# An antibody against the acidic helices of YojE

An arginine stands out among the glutamates on a mostly helical face of YojE, a protein from Bacillaceae and the target of this antibody Fv. All structures and binding outcomes here are computed, and none comes from measurement.

Target sequence: MDYQHLLTEYRKLWNNRQLEESNLLNSEETLKEAIRRELLDENSHPRVRKGKYEKFYTASKRLLASSLKDSDKTSLLEIYVEIMENL

Starting design: VH: QVQLQQSGPRLVRPSQTLSLTCAISGDSDESQYPIYSWIRQSPSRGLEWLGRTTMKFPGSDDYAVSVKSRITVNPDTSRNQFTLQLNSVTPEDTALYYCARLGQRERSFYYYFKYWGQGTLVTVSS VL: QSALTQPASVSGSPGQSITISCTGTSSDTLSINSVSWYQQHPDKAPKVLLYEVSKRPSGVSSRFSGSKSGNTASLTISGLQAEDQADYHCSSKAGLRTYVFGGGTKLTVL

Predicted starting complex, target first:
Amino acid sequence: MDYQHLLTEYRKLWNNRQLEESNLLNSEETLKEAIRRELLDENSHPRVRKGKYEKFYTASKRLLASSLKDSDKTSLLEIYVEIMENL
Amino acid sequence: QVQLQQSGPRLVRPSQTLSLTCAISGDSDESQYPIYSWIRQSPSRGLEWLGRTTMKFPGSDDYAVSVKSRITVNPDTSRNQFTLQLNSVTPEDTALYYCARLGQRERSFYYYFKYWGQGTLVTVSS
Amino acid sequence: QSALTQPASVSGSPGQSITISCTGTSSDTLSINSVSWYQQHPDKAPKVLLYEVSKRPSGVSSRFSGSKSGNTASLTISGLQAEDQADYHCSSKAGLRTYVFGGGTKLTVL
Repeated sequence: MDYQHLLTEYRKLWNNRQLEESNLLNSEETLKEAIRRELLDENSHPRVRKGKYEKFYTASKRLLASSLKDSDKTSLLEIYVEIMENL
Repeated sequence: QVQLQQSGPRLVRPSQTLSLTCAISGDSDESQYPIYSWIRQSPSRGLEWLGRTTMKFPGSDDYAVSVKSRITVNPDTSRNQFTLQLNSVTPEDTALYYCARLGQRERSFYYYFKYWGQGTLVTVSS
Repeated sequence: QSALTQPASVSGSPGQSITISCTGTSSDTLSINSVSWYQQHPDKAPKVLLYEVSKRPSGVSSRFSGSKSGNTASLTISGLQAEDQADYHCSSKAGLRTYVFGGGTKLTVL
């Protein structure tokens, strides 16, 4: 799994918006932390956070609607599912 | 604490299916959806991870490439146990088989084999 | 990425420090960050000593420590004791949901 490539493609889902990054995280950790924060709705105020299943549904729709290569959509979806299994 | 108790036959004939069971007891606060694995050990290959499963999610299983065409790990949530089935065995499948439960630190992306069964020595011979 | 390389054996005297290496061929540092170490006495199941390179579970002696450099993780045992005589295994993530073990290292305490 090429996490540097997938991180680049993930950023395209957000119009290449800069992710919160740490000098202590590699590409896999950066991507997975970004996906975890997305699914837990951590950028929203705690009182209005959406649930993880609603966020996963929204993320799946965004991924399906994107212009990413099908192989990259599949790889990103596998990571979303892995993260969901730990929530 | 979690306990893993293994059972199954200790002698299997070549070309048959090796079938082992791992029963799970005890409580853990570490994960809502725990991950279980089978690992075997032989003098020639050492420890060899074979596959994983969860009790809750179909399609989350994965297997070592070396056995992927012959292996199934099946959860049985009603009995709180999971099984290993390894088809078409040969004498090279003779090994000490362990089941294990993975552990994970809070918010980590990494797992480790935290709880281990007692081991079952399976001999494949005529 | 198929296997992790460990020395087949190491030895030391009581009170000394020894180091066991675990080297992967992966260029991804995340593989190394997933390294865990297991101690196995004869006729016993393995027992985790370290996870995430250097973290110790509760109940594991502080004589066991871990480090990494490049594509190599290391287990260091300080103040070597007779009961440390055992096999030592490293493990790492191999893919998204898959794992591998090193070949194992037999530690002899002389």

Antibody residues carry HC (heavy chain) or LC (light chain) and are numbered sequentially along each chain. Residues without a prefix, such as that arginine, Arg36, belong to YojE. Each design is made from and compared with the working design, the best so far.

## The CDR-H1 edge and the CDR3 loops

Design 1. HC Gln32 has no steady target contact, and HC Tyr33 only grazes Tyr53, Glu85 and Leu87. What do HC Q32W and HC Y33I do at this edge?

Result: The design underperforms the start by a wide margin in silico, with no reliable binding pose. The sparse original contacts do not explain so large a loss.

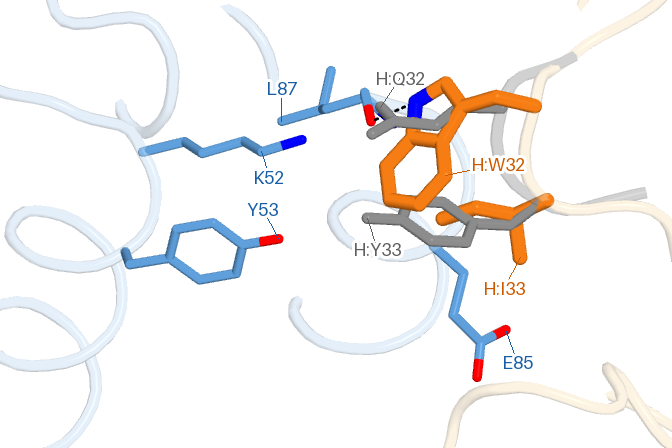
HC Y33I and HC Q32W near Tyr53, Glu85 and Leu87, with old side chains gray, new ones orange and target residues blue. Each close-up shows one of several predicted models, with close polar atoms joined by dashes; the text follows the consensus of the predictions, so the two can differ.

Design 2. HC Arg107 forms salt bridges with Glu33 and Glu42, close to Arg36, while LC Arg97 pairs with Glu85. How do HC R107L and LC R97H fare?

Result: They underperform badly in silico, leaving the pose uncertain. Leucine is neutral and histidine mostly so, which suggests lost charge pairing as the cause.

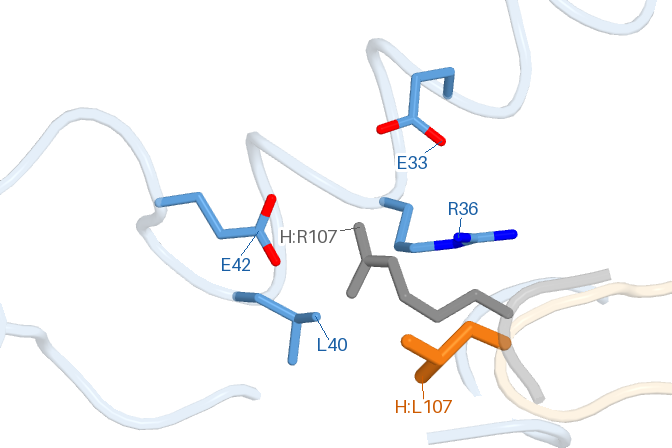
HC R107L overlaid on the earlier pose, beside Glu33, Arg36 and Glu42.

Design 3. HC Phe109 lies against Lys32, Glu33, Arg36 and Ile83, and HC Tyr111 hydrogen-bonds to Asn86. What follows from HC F109Y with HC Y111N?

Result: In silico the pair greatly underperforms, and its contacts cannot be assigned. The added hydroxyl may be awkward to accommodate, or asparagine too short to reach Asn86.

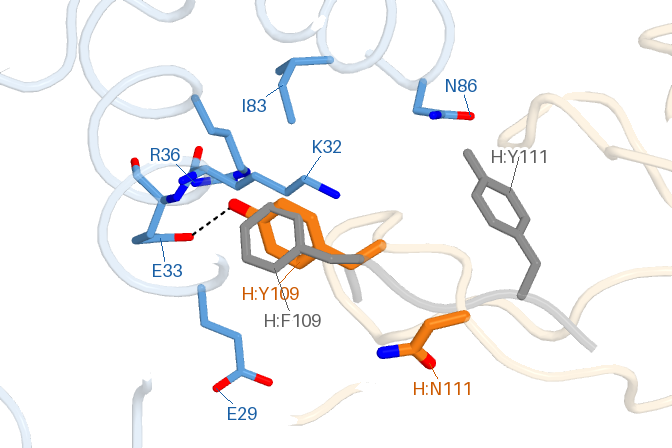
HC F109Y and HC Y111N with Lys32, Glu33, Arg36, Ile83 and Asn86.

Design 4. HC F109E replaces the same ring, and LC K93Y replaces a lysine that pairs with Glu28 near Lys32. What is the net effect?

Result: This design heavily underperforms in silico and finds no convincing placement. A carboxylate beside Glu33 is probably repelled, and tyrosine cannot keep the salt bridge to Glu28.

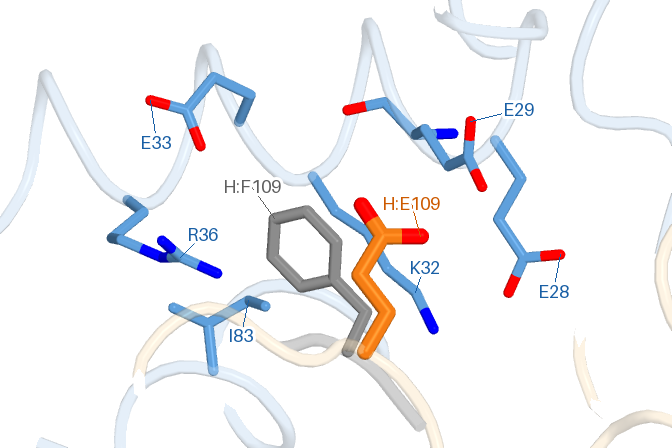
HC F109E on the earlier pose, among Lys32, Glu33, Arg36 and Ile83.

## Around Glu85 and along CDR-H3

Design 5. HC Tyr33 brushes Tyr53, Glu85 and Leu87, while HC Phe57 in CDR-H2 rests on Glu85. How do HC Y33P and HC F57Y compare with the start?

Result: They outperform it in silico, giving a new working design. HC Pro33 lightly touches Glu85 and Asn86, and HC Tyr57 keeps the packing on Glu85. The contacts reveal little, though proline may steady CDR-H1 and tyrosine may suit the polar surroundings.

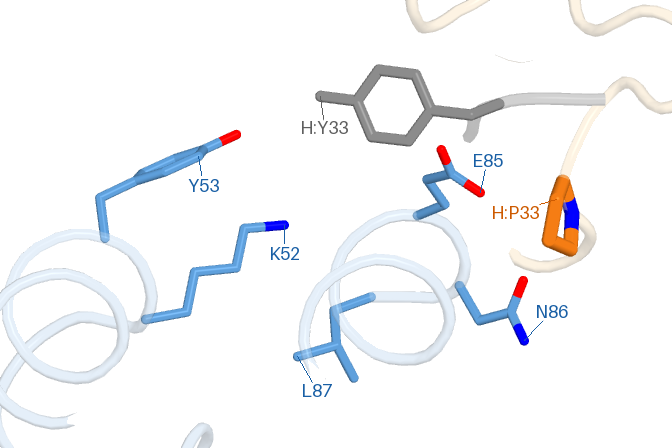
HC Y33P near Tyr53, Glu85, Asn86 and Leu87.

Design 6. Besides its salt bridges, HC Arg107 now packs against Arg36 and shares a backbone hydrogen bond with it. HC Tyr110 rests on Glu29 and hydrogen-bonds to it. What happens with HC R107F and HC Y110Q?

Result: The variant severely underperforms the working design in silico, without a dependable pose. Phenylalanine offers bulk but no charge, and glutamine likely covers Glu29 less well than a ring.

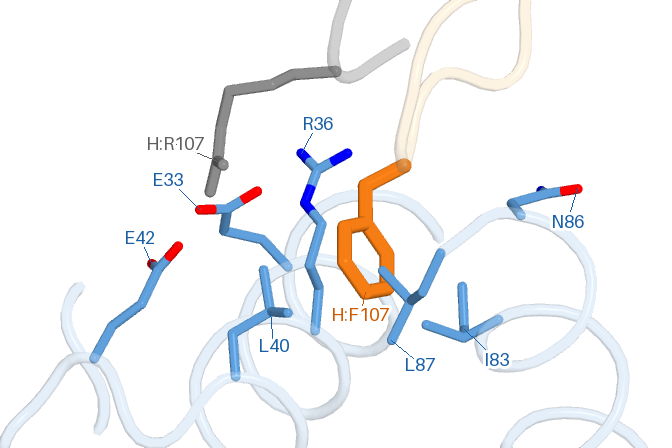
HC R107F placed on the earlier pose, near Glu33, Arg36, Leu40 and Glu42.

Design 7. HC Arg52 makes a salt bridge with Glu85, and HC Tyr111 hydrogen-bonds to neighbouring Asn86. Where do HC R52Y and HC Y111N lead?

Result: Together they underperform by far in silico, and the binding mode is unresolved. Lost charge pairing could be responsible, as could HC Asn111, which design 3 shares.

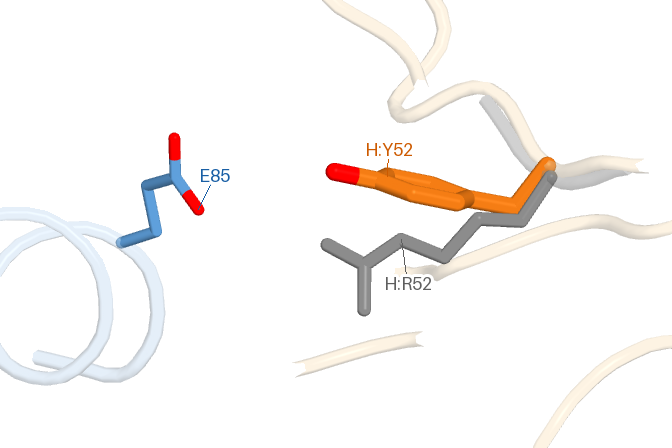
HC R52Y superimposed on the earlier pose, beside Glu85.

Design 8. HC Tyr57 covers Glu85, while HC Phe109 contacts Glu29, Lys32, Glu33, Arg36 and Ile83. How does leucine serve in HC Y57L and HC F109L?

Result: The design markedly underperforms in silico, with no trustworthy pose. Leucine remains hydrophobic, so at least one site may favor a broad, flat ring against the target's long side chains.

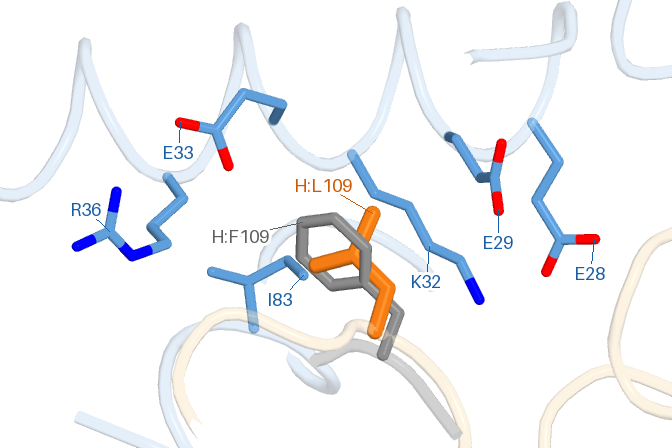
HC F109L facing Glu29, Lys32, Glu33, Arg36 and Ile83.

## Light-chain contacts

Design 9. HC Pro33 skims Glu85 and Asn86, and LC Leu96 in CDR-L3 sits against Glu78 and Glu82. What comes of adding positive charge through HC P33R and LC L96K?

Result: In silico it underperforms sharply, and no clear pose emerges. Nearby acids do not guarantee useful salt bridges, and leucine's packing or proline's rigidity may be worth more.

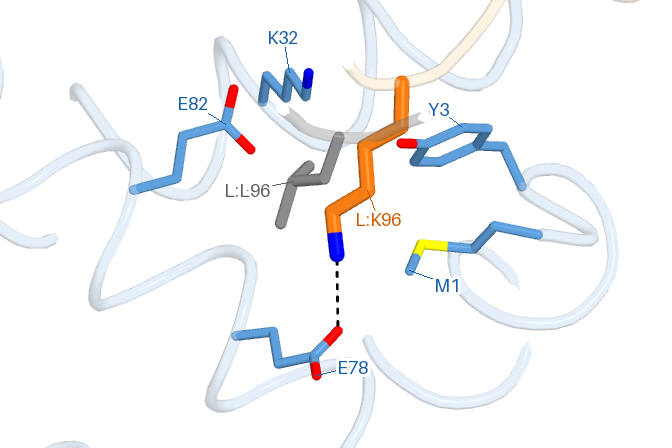
LC L96K with Met1, Tyr3, Glu78 and Glu82.

Design 10. HC Lys56 has no lasting target contact, whereas LC Asn33 in CDR-L1 hydrogen-bonds to Glu29. What do HC K56S and LC N33H bring?

Result: The combination greatly underperforms in silico and cannot be placed reliably. Histidine may miss asparagine's bonding geometry, and removing lysine may reduce attraction to this acidic face.

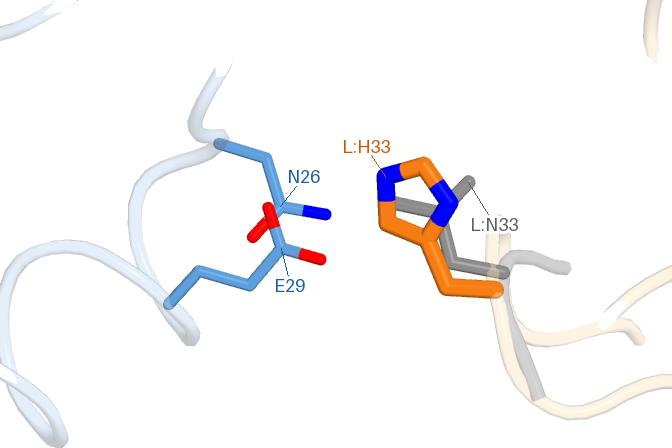
LC N33H beside Asn26 and Glu29.

## CDR-H3 and its neighbours

Design 11. HC Arg107 pairs with Glu33 and Glu42, and both it and HC Phe109 lean on Arg36. How do HC R107G and HC F109I perform?

Result: They underperform heavily in silico, leaving no credible pose. Glycine removes the charge and may loosen the loop, while branched isoleucine probably fits the ring's place poorly.

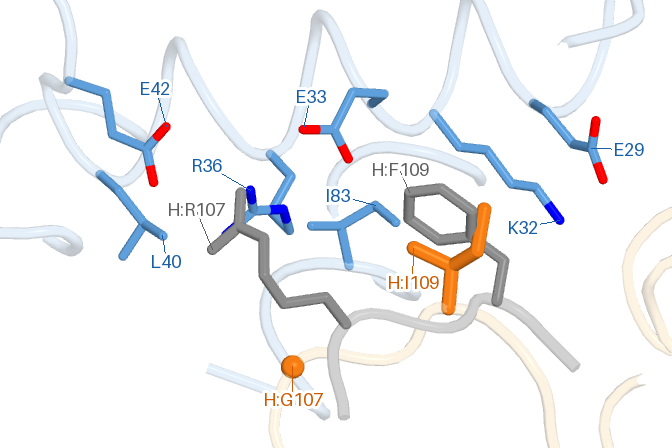
HC F109I and HC R107G with Glu33, Arg36, Glu42 and Ile83.

Design 12. HC Gln104 just reaches Asn86, and HC Tyr110 meets Glu29 through packing and a hydrogen bond. What is the effect of HC Q104R with HC Y110M?

Result: By a large margin, the design underperforms in silico, and its contacts are uncertain. Methionine lacks tyrosine's hydrogen-bond donor, a plausible cost, and arginine may crowd the area near Asn86.

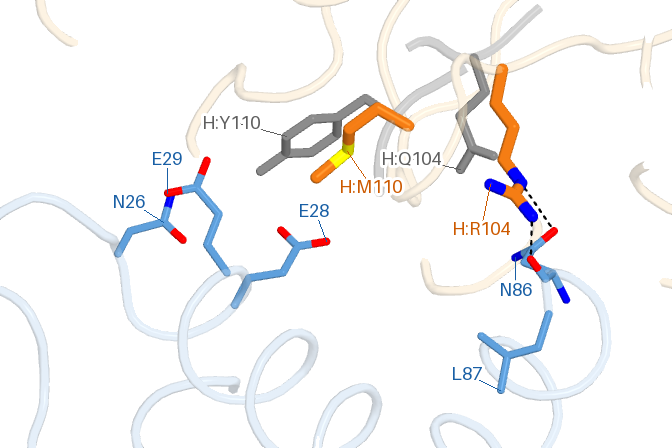
HC Y110M and HC Q104R with Glu29, Asn86 and Leu87.

Design 13. HC Ser108 makes glancing contact with Arg36, next to HC Phe109 on its patch around Lys32 and Ile83. What about HC S108Q with HC F109I?

Result: This pair badly underperforms in silico, with no settled pose. Suspicion falls on HC Ile109, shared with design 11, although neither design isolates it.

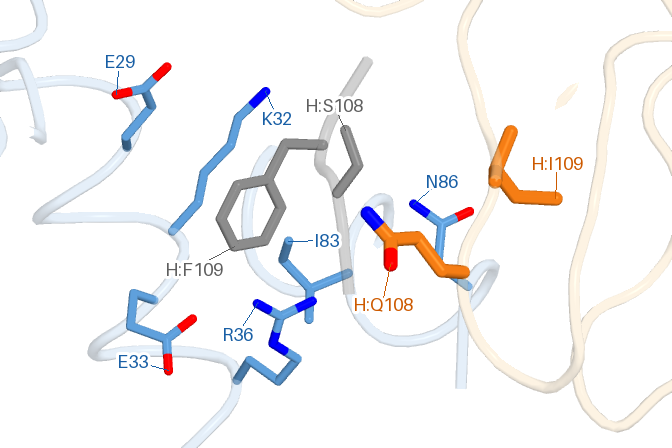
HC F109I and HC S108Q on the earlier pose, near Lys32, Arg36 and Ile83.

Design 14. HC Thr54 in CDR-H2 lacks a steady partner, and HC Gln104 only grazes Asn86. How do HC T54N and HC Q104L fare?

Result: The variant outperforms the working design in silico, and both changes carry forward. HC Leu104 packs against Asn86, and HC Asn54 brushes Glu85. Elsewhere, HC Tyr57 gains a hydrogen bond to Tyr53, and LC Arg97 settles against Glu82. A closer fit along this helix is the likely benefit, though either change could supply it.

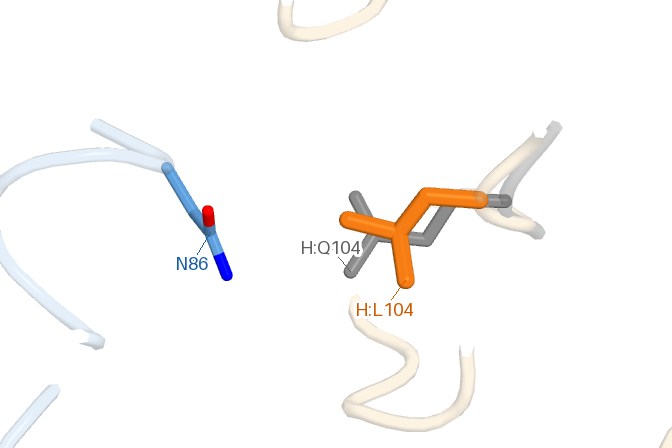
HC Q104L next to Asn86.

Design 15. HC Arg107 still bridges Glu33 and Glu42, and HC Phe109 covers Lys32, Glu33, Arg36 and Ile83. What if HC R107Q and HC F109K move the positive charge along the loop?

Result: In silico the design underperforms severely and lacks a reliable pose. Glutamine cannot form salt bridges, and the new lysine may be repelled by Lys32 and Arg36.

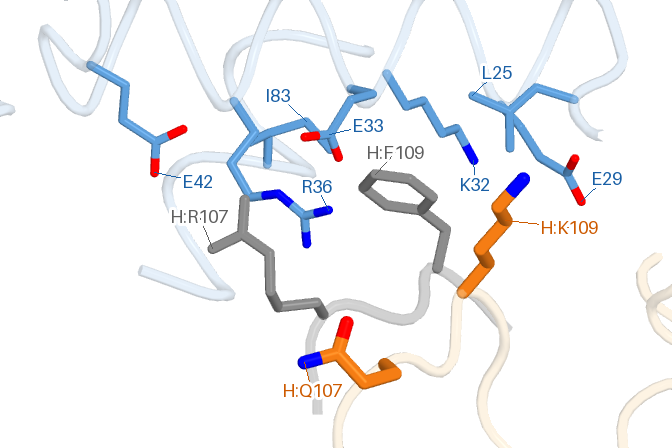
HC F109K and HC R107Q overlaid on the earlier pose, with Lys32, Glu33, Arg36 and Glu42.

Design 16. HC Tyr111 now only skims Glu82 and Asn86, and LC Ser31 lightly touches Glu28. What do HC Y111H and LC S31K do?

Result: They outperform the working design in silico and become part of it. HC His111 hydrogen-bonds to Asn86, while LC Lys31 has no steady contact. The smaller ring may align better with Asn86, though lysine could also help through longer-range attraction.

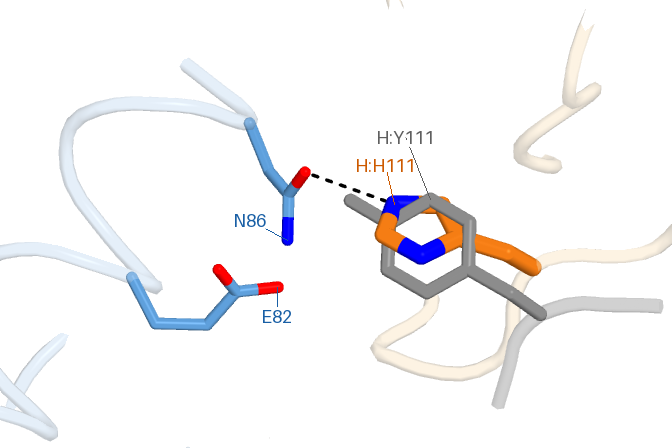
HC Y111H beside Glu82 and Asn86.

Design 17. HC Leu104 rests on Asn86, and LC Leu96 nestles against Glu78, Ile79 and Glu82. What follows from HC L104T and LC L96F?

Result: The design greatly underperforms in silico, and its pose shifts. HC Thr104 has no steady contact, and LC Phe96 meets Glu78, Val81 and Glu82 but not Ile79. HC Ile35 gains packing on Glu85, and LC Lys93 a salt bridge with Glu82. However, HC Pro33 loses its packing on Asn86, HC Arg52 its salt bridge with Glu82, and HC Tyr110 its hydrogen bond to Glu29. One or both leucines probably help seat the antibody.

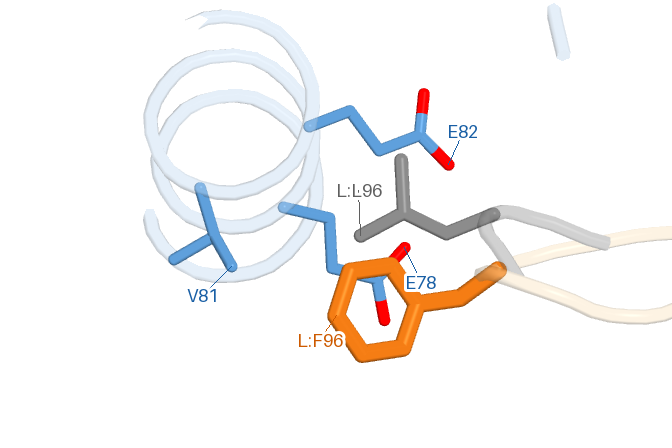
LC L96F near Glu78, Val81 and Glu82, with the old binder overlaid on the new pose.

Design 18. HC Phe109 lies on Lys32, Glu33, Arg36 and Ile83, while LC Lys93 sits near the like charge of Lys32, now without a salt bridge. How do HC F109Y and LC K93R compare?

Result: They underperform the working design by far in silico. HC Tyr109 hydrogen-bonds to Glu33 and keeps the ring's packing except on Arg36. LC Arg93 pairs with Glu28 but remains near Lys32. The contacts do not readily explain the size of the loss, though the new polar bonds may not repay the lost packing and the cost of shedding water.

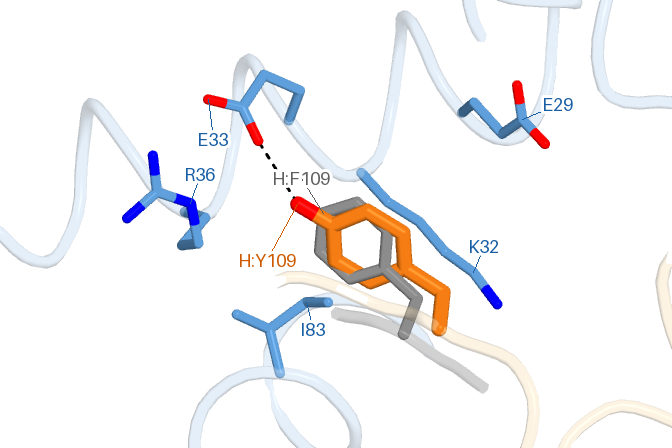
HC F109Y among Lys32, Glu33, Arg36 and Ile83.

## The whole interface

Design 16 is the best overall and far outperforms the start in silico, with a confidently predicted interface. It carries HC Y33P, HC T54N, HC F57Y, HC Q104L, HC Y111H and LC S31K.

Final design: VH: QVQLQQSGPRLVRPSQTLSLTCAISGDSDESQPPIYSWIRQSPSRGLEWLGRTNMKYPGSDDYAVSVKSRITVNPDTSRNQFTLQLNSVTPEDTALYYCARLGLRERSFYHYFKYWGQGTLVTVSS VL: QSALTQPASVSGSPGQSITISCTGTSSDTLKINSVSWYQQHPDKAPKVLLYEVSKRPSGVSSRFSGSKSGNTASLTISGLQAEDQADYHCSSKAGLRTYVFGGGTKLTVL

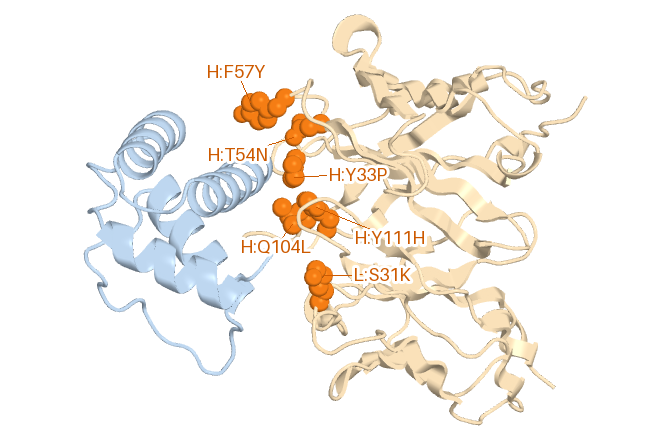
The final complex, with YojE pale blue, the antibody pale orange and side chains that differ from the start as orange spheres.

Because changes come in pairs, preferences at single positions are inferences. The predictions favor arginines that meet specific glutamates: HC Arg107 with Glu33 and Glu42, and HC Arg52 and LC Arg97 with Glu82 and Glu85. They also favor a plain aromatic ring, HC Phe109, against Lys32, Glu33, Arg36 and Ile83.

Around these, they favor leucines for packing, HC Leu104 on Asn86 and LC Leu96 by Ile79, with compact HC Pro33 at the edge. Hydrogen bonds complete the surface: HC Tyr110 and LC Asn33 to Glu29, HC Tyr57 to Tyr53, and HC His111 to Asn86.

The predictions argue against neutralizing those arginines, replacing HC Phe109 even with tyrosine, trading interface rings for nonaromatic side chains, or giving up packing for positive charge merely because the target is acidic.